# Fitting a nanobody to a PadR family regulator

A surface that mixes exposed hydrophobic side chains with lysines and arginines poses a double problem: a binder must cover the greasy parts without stranding charges away from water. The site on this target, a bacterial PadR family transcriptional regulator, presented such a mixture across its strands and neighbouring helices.

Target sequence: MSSKPLVAAATKPLVLAILRRGENYGYQIIQKISEISGEELSWSEPMLYPFLQRLEKDGLIRSRWKIADNKRLRRYYRLTELGLAELENERLQWFKVQAYFKALLEEARRPIATER

Starting nanobody (VHH) sequence: QVQLVESGGGSVQAGGSLRLSCAASGSVSSIAMYGWFRQAPGKEREGVAALLTKTGTTYYADSVKGRFTVSLDNAKNTVYLQMNSLKPEDTALYYCAAVRNIWLSDDFEGLVDYWGQGTQVTVSA

Folding the sequences together gives this model.
């Protein structure tokens, strides 16, 4: 139901926000976004991994391979300081647009003034 | 294509050492990462060590950290696993693995393009 342009625009801040909560491997990120969105957002591995590669190239996240408790060798991602700053900027801009939209809707809900 | 041939396995007493070799041949310049895995009878295969070819960065399972060292000889295209202070729990079939593209998944075993046939390591008490 979400439009493709809106979902695409939200991908970056949502990935950064998930990683703010802790280190994750890619499949965990897919699972967390599905859970939070009530399964309305369903990211695929072919979409996510090139995107994560771009974020690391831009210095917003960093990855490392780790052999975890289940003895599987997996790639984990974490935010960098630059990534945390970018997340805060994205958050502020998102809330600004929401505030503009809310203000305009309050004006639209007011009845048309008495006749002129 | 890439072929991986392991050697250097054998029997050793606890506390001993072995060095496994994994000779890579073919289009080896395409390999981004090597890994060593092991599987004991009746158990699931587990990761032991890995090496990223671009940076030389190495990774180890906690159970082998400080005892095992993975390295790469680029001139020979050979990956080594130096195993010191061996324990009976290290007894397993050891596999070399190679991956060309580490960006297709976050699970190394799911990314493996080439597996070796394995070499047996047996550590007696």
């Amino acid at each position: 139901m979400s439009s493709k342009p809106l979902v695409a625009a939200a991908t970056k801040p949502l990935v950064l926000a998930i990683l703010r909560r802790g280190e994750n491997y890619g499949y965990q990120i897919i699972q967390k976004i599905s859970e939070i969105s009530g399964e309305e957002l369903s990211w695929s591995e072919p979409m996510l991994y090139p995107f994560l590669q771009r974020l690391e190239k831009d210095g917003l996240i960093r990855s490392r391979w780790k052999i975890a408790d289940n003895k599987r060798l997996r790639r984990y991602y974490r935010l960098t300081e630059l990534g945390l700053a970018e997340l805060e900027n994205e958050r502020l801009q998102w809330f600004k647009v929401q505030a503009y939209f809310k203000a305009l809707l309050e004006e639209a809900r007011r009845p048309i003034a008495t006749e002129r | 294509q890439v072929q991986l041939v392991e050697s250097g396995g054998g029997s050793v007493q606890a506390g001993g050492s072995l060095r496994l070799s994994c000779a890579a041949s073919g289009s080896v310049s395409s390999i981004a990462m090597y890994g060593w895995f092991r599987q004991a009878p009746g158990k699931e295969r587990e990761g032991v060590a890995a090496l990223l070819t671009k940076t030389g960065t190495t990774y180890y399972a906690d159970s082998v950290k400080g005892r095992f060292t993975v390295s790469l000889d680029n001139a020979k295209n050979t990956v080594y696993l130096q195993m010191n202070s061996l324990k009976p729990e290290d007894t397993a079939l050891y596999y070399c693995a190679a991956v060309r593209n580490i960006w297709l998944s976050d699970d190394f075993e799911g990314l493996v393009d080439y597996w070796g046939q394995g070499t047996q390591v047996t550590v007696s008490a």

All structures and binding effects were predicted by computer, not measured. Residues are numbered sequentially along each chain, not by an antibody scheme. Each candidate was made from, and compared with, the parent sequence, meaning the best design up to that point.

## 1. I102F/W103H

The nanobody with I102F/W103H in CDR3 was predicted to associate far less readily than the parent sequence. Ile102 had rested against target Trp65 and Arg75, and Trp103 against Gln53 and Arg75. The candidate could not be placed reliably, leaving it unclear whether the bulkier phenylalanine or the smaller, more polar histidine was responsible.

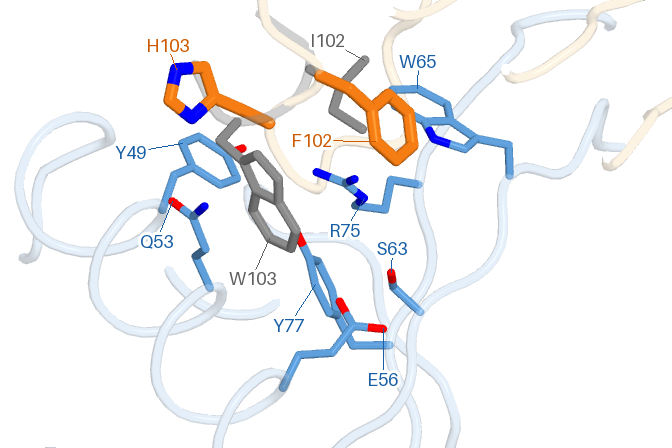
I102F/W103H is overlaid on the parent pose, with old side chains gray, new ones orange, and target residues, including Gln53, Trp65 and Arg75, blue. The close-ups each come from a single predicted structure, whose polar contacts are dashed; only those that persist from model to model count as bonds in the text.

## 2. S105R/D107Q

With S105R/D107Q in CDR3, computed binding came out far weaker. Ser105 had only grazed the target, but Asp107 had formed a salt bridge with target Arg72 and leaned on Arg74. No dependable pose emerged. Removing an acid while adding an arginine plausibly suited this basic patch poorly.

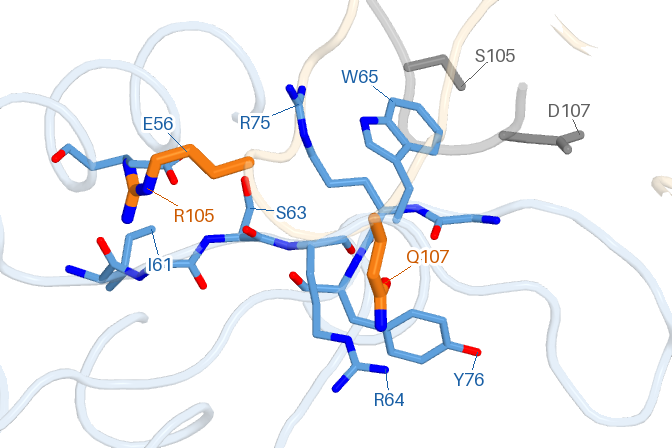
S105R/D107Q is overlaid on the parent pose near target Trp65, Arg74 and Arg75.

## 3. S105T/F108W

With S105T/F108W in CDR3, the nanobody's modelled hold loosened sharply. Phe108 had lain against target Trp65 and Leu73, pairing its backbone with that of Leu73. Both replacements added bulk, so crowding was possible, but the new pose was too uncertain to show it.

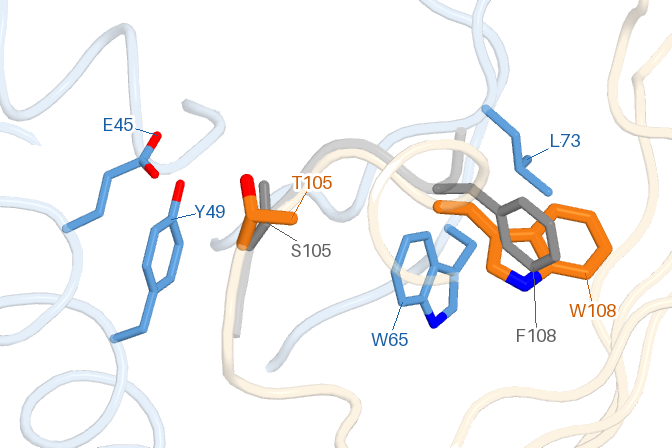
S105T/F108W is shown with target Tyr49, Trp65 and Leu73.

## 4. M33R/I102Q

The complex bearing M33R/I102Q was predicted to be far looser than that of the parent sequence. Met33 in CDR1 and Ile102 in CDR3 had both covered target Trp65. The candidate found no convincing placement, perhaps because charged and polar groups are costly to strip of water beside an indole ring.

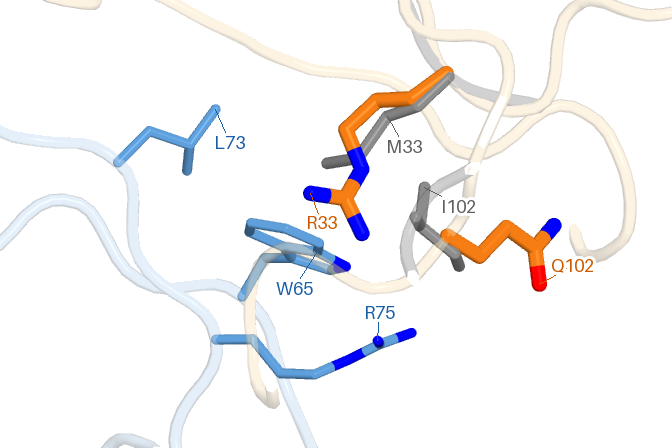
M33R/I102Q is overlaid on the parent pose beside target Trp65, Leu73 and Arg75.

## 5. L104E/D106E

The CDR3 candidate L104E/D106E was expected to associate much less readily. Leu104 had merely brushed target Tyr49. Asp106, however, had hydrogen-bonded to Tyr49 and to the target backbone at Gly26, Tyr27 and Arg75, and had formed a salt bridge with Arg74. Glutamate keeps that charge, but its extra methylene may have spoiled the geometry. No trustworthy pose was available to check this.

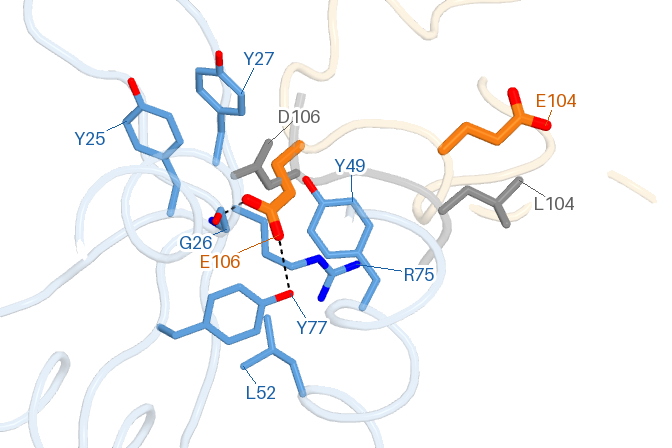
L104E/D106E appears with target Tyr25, Gly26, Tyr27 and Tyr49.

## 6. S105H/F108W

With S105H/F108W, predicted binding came out weaker. The lightly engaged Ser105 and the well-packed Phe108 were again replaced, and again the pose was unresolved. Tryptophan was common to this candidate and candidate 3, suggesting a poor fit against target Trp65 and Leu73, although it was not tested alone.

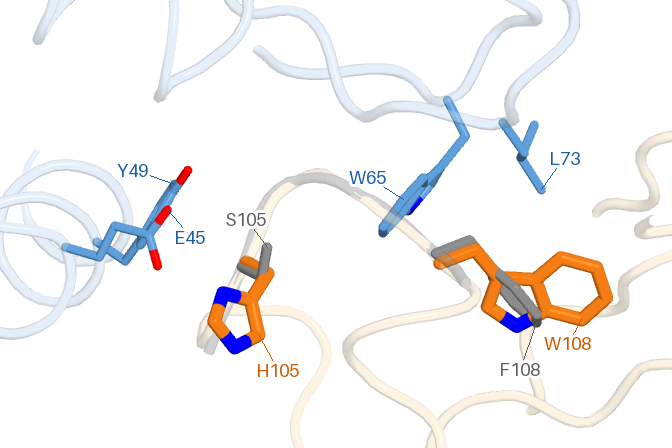
S105H/F108W is drawn alongside target Tyr49, Trp65 and Leu73.

## 7. V28T/Y59V

With V28T/Y59V, the predicted hold tightened greatly, and this candidate became the parent sequence. Position 28 in CDR1 made no lasting target contact before or after. In CDR2, Tyr59 had touched only target Trp65, whereas Val59 reached Trp65, Lys66 and Ile67.

Binder Met33 also gained contact with target Leu73, and binder Leu52 with Trp65, although binder Asp62 drew near the like-charged target Asp69. The compact valine probably let the nanobody settle closer to the strand, but a contribution from Thr28 could not be excluded.

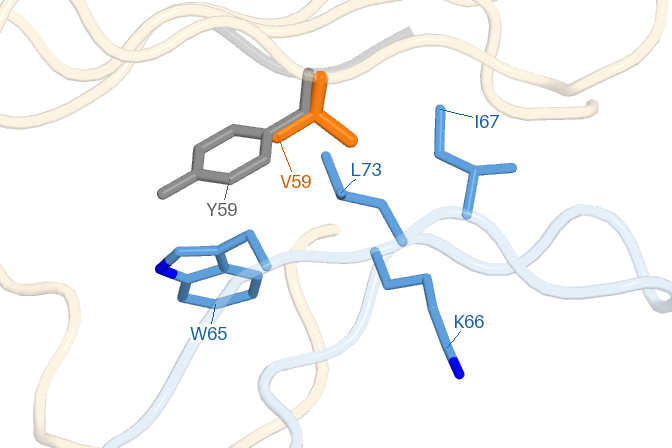
Y59V is shown with target Trp65, Lys66, Ile67 and Leu73.

## 8. S105Q/D106I

The complex with S105Q/D106I was computed to be far looser than that of the new parent sequence. There, the backbone of Ser105 had hydrogen-bonded to target Arg75, and Asp106 had retained most of its polar network. No reliable pose remained. An isoleucine side chain offers neither charge nor hydrogen bonds, a likely handicap beside target Tyr49 and Arg74.

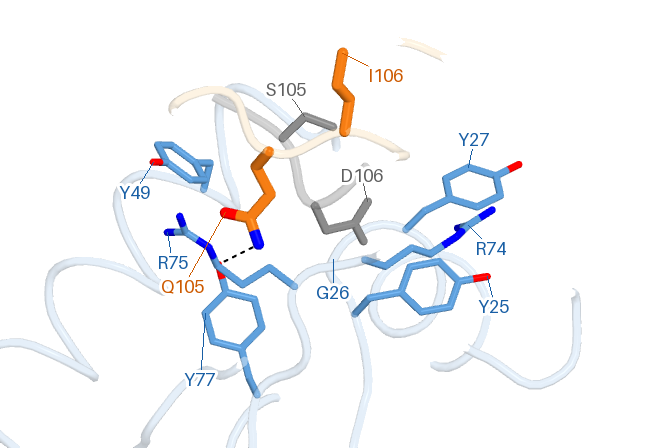
S105Q/D106I appears among target Gly26, Tyr27, Tyr49, Arg74 and Arg75.

## 9. I102T/F108M

The I102T/F108M nanobody was predicted to associate far less readily. Thr102 kept the contacts of isoleucine and added a hydrogen bond to target Arg75, while Met108 kept the pairing with target Leu73 and touched Trp65. Despite further gains elsewhere, binder Met33 and Phe37 lost contact with Leu73, and binder Glu109 lost its salt bridge to target Arg72. Those losses may have outweighed the new contacts.

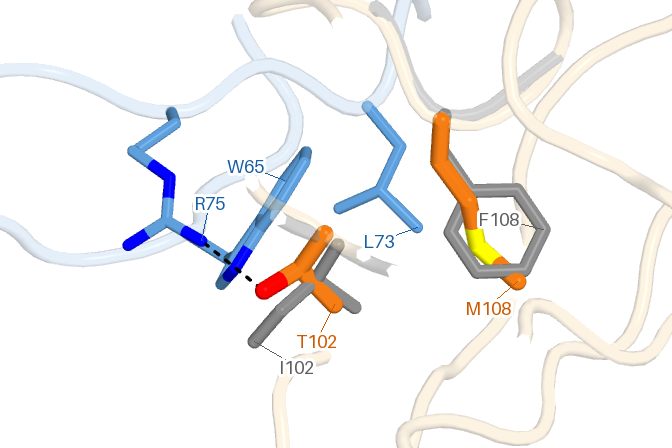
I102T/F108M is shown beside target Trp65, Leu73 and Arg75.

## 10. V59Y/I102L

With V59Y/I102L, modelled binding came out much weaker. Leu102 made the same contacts as isoleucine, but the restored Tyr59 no longer reached target Lys66 or Ile67. Binder Met33 also parted from target Leu73, and binder Leu52 from Trp65. This reversal of the packing gained in candidate 7 pointed toward position 59 as the cause.

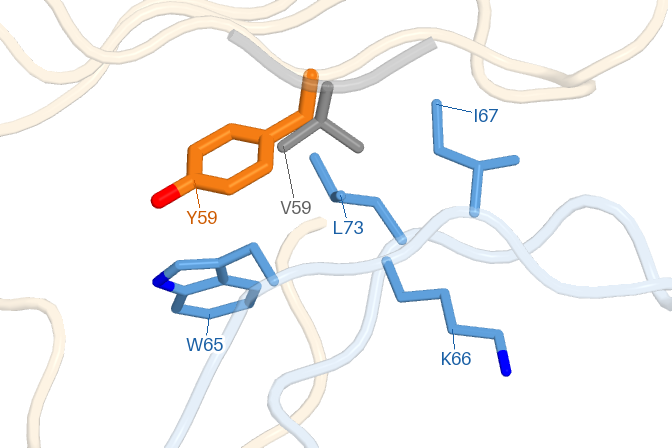
V59Y is drawn with target Trp65, Lys66, Ile67 and Leu73.

## 11. I102L/W103T

With I102L/W103T, the computed hold was essentially unchanged, and the parent sequence was kept. Leu102 again preserved the contacts with target Trp65 and Arg75. Thr103 gave up tryptophan's packing against Arg75 but still touched target Gln53, adding a hydrogen bond from its own backbone. A large ring at 103 therefore seemed dispensable, and leucine looked an unlikely explanation for the previous result.

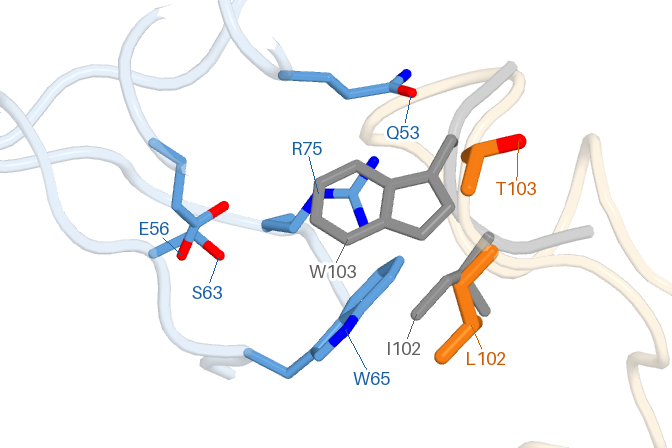
I102L/W103T appears with target Gln53, Trp65 and Arg75.

## 12. L104N/D107I

The complex carrying L104N/D107I was expected to be far looser. Leu104 had scarcely met the target, whereas Asp107 had paired with target Arg72 and rested on Arg74. The candidate could not be positioned with confidence. As in candidate 2, losing the acid beside these arginines was a reasonable suspect.

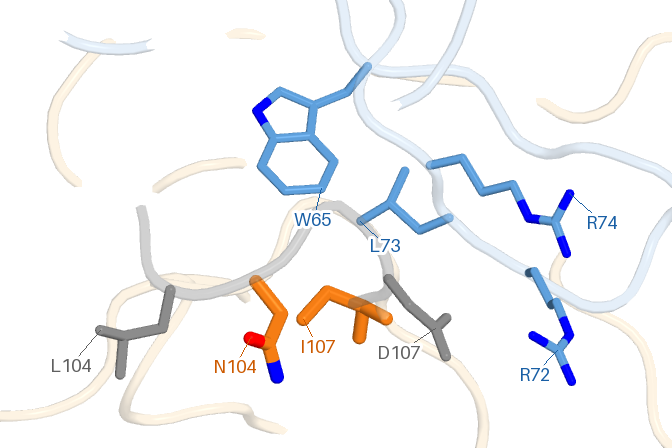
L104N/D107I is shown near target Arg72, Leu73 and Arg74.

## 13. W103Y/L104K

The W103Y/L104K candidate was predicted to associate about as readily as the parent sequence, which stayed in place. Tyr103 kept contact with target Gln53, though not Arg75, and Lys104 skimmed target Tyr49 as leucine had. Even a positive charge seemed acceptable at this peripheral position.

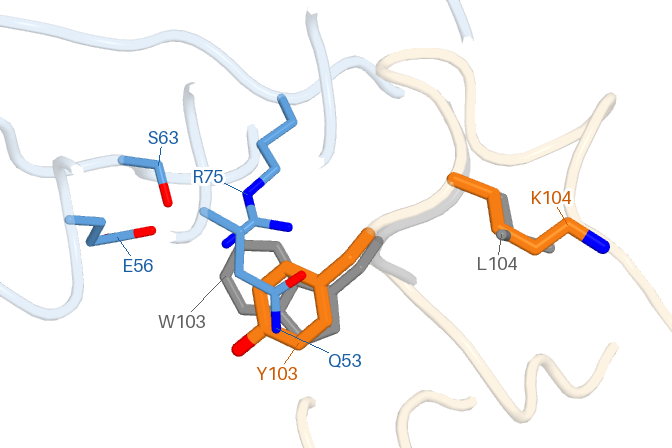
W103Y/L104K is drawn with target Gln53, Glu56 and Arg75.

## 14. L52E/V99A

With L52E/V99A, predicted binding came out stronger, and both replacements passed into the parent sequence. In CDR2, Glu52 lay against target Trp65 as leucine had, presumably through its methylene groups. Position 99 in CDR3 had no persistent target contact as either valine or alanine. The backbone of binder Trp103 gained a hydrogen bond to target Gln53, hinting at a loop adjustment, but the contacts did not reveal which replacement helped.

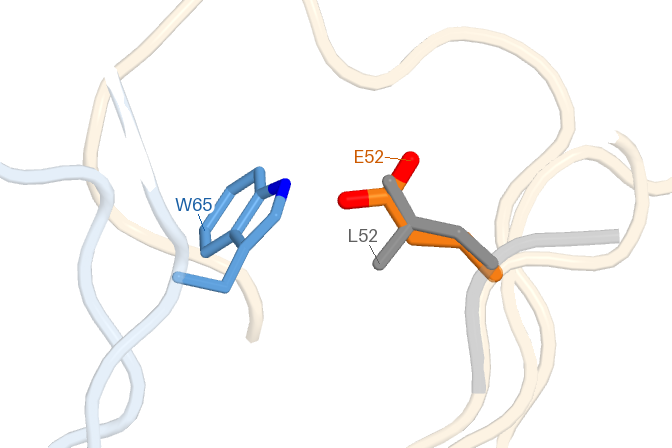
L52E is shown beside target Trp65.

## 15. M33L/I102W

With M33L/I102W, the modelled hold loosened greatly. Met33 had spanned target Trp65 and Leu73, while Ile102 had touched Trp65 and hydrogen-bonded through its backbone to Arg75. No credible pose was obtained. Together with candidate 1, this suggested limited room for an aromatic ring at 102, though the branched leucine at 33 might also have interfered.

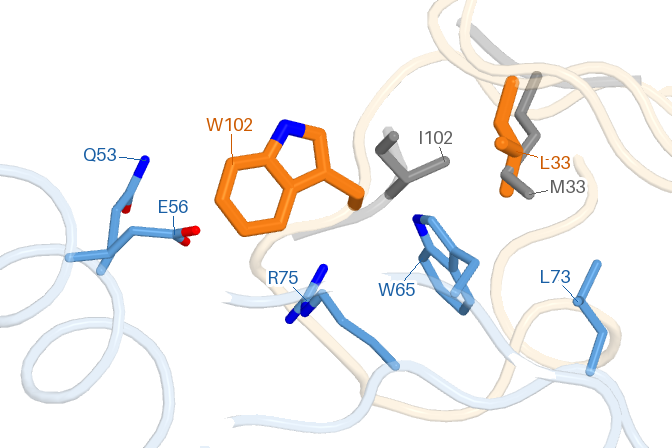
M33L/I102W appears alongside target Trp65, Leu73 and Arg75.

## 16. D106E/D107G

The complex bearing D106E/D107G was predicted to be far looser. Glu106 still hydrogen-bonded to target Tyr49 and Arg75, but it lost aspartate's bonds to the Gly26 and Tyr27 backbone and the salt bridge to Arg74. It also approached the like-charged target Glu45. Gly107 could not pair with target Arg72, binder Glu109 lost its own bridge there, and binder Met33 left target Leu73. Keeping the charge at 106 thus did not preserve its network, although either replacement could have driven the decline.

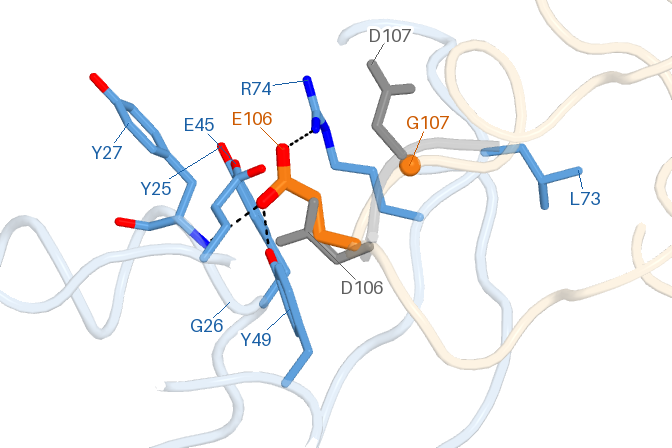
D106E/D107G is shown with target Gly26, Tyr27, Glu45, Tyr49 and Arg74.

## What this target wants from a binder

The best design was candidate 14, carrying V28T/L52E/Y59V/V99A. It was predicted to bind far better than the starting nanobody, with moderate confidence in the modelled interface.

Final sequence: QVQLVESGGGSVQAGGSLRLSCAASGSTSSIAMYGWFRQAPGKEREGVAALETKTGTTVYADSVKGRFTVSLDNAKNTVYLQMNSLKPEDTALYYCAAARNIWLSDDFEGLVDYWGQGTQVTVSA

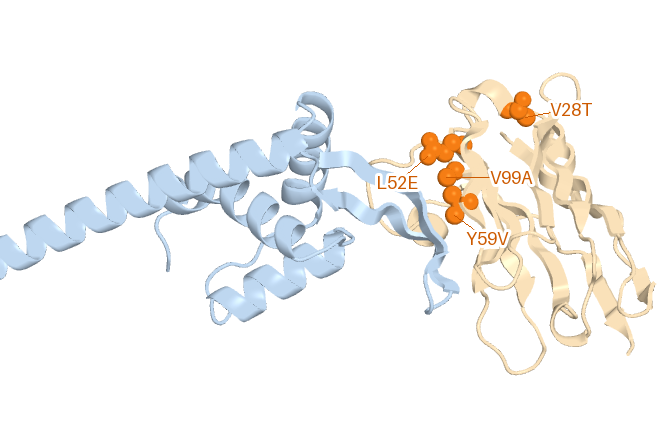
The whole final complex is shown with the target pale blue, the binder pale orange and the side chains of V28T/L52E/Y59V/V99A as orange spheres.

The predictions favored a close, mostly hydrophobic cover over target Trp65, Ile67 and Leu73. The binder supplied it with methionine at 33, a compact valine at 59, isoleucine or leucine at 102 and phenylalanine at 108, supported by Phe37, Glu52 and Leu111. Backbone hydrogen bonds joined binder Gly47 to target Lys71 and binder Phe108 to Leu73.

They also favored acids in CDR3: a short aspartate at 106 for target Tyr49, Arg74 and the Gly26 and Tyr27 backbone, with Asp107 and Glu109 facing target Arg72. Binder positions 103 and 104 accepted some variety without predicted gain.

The predictions argued against replacing Asp106 or Asp107, restoring tyrosine at 59, placing aromatic or polar side chains at 102, or disturbing Met33, Ser105 or Phe108. Because replacements came in pairs, each of these preferences remained an inference. Overall, the computed gains came from adjusting residues around the contacting stretch of CDR3 while leaving that stretch intact.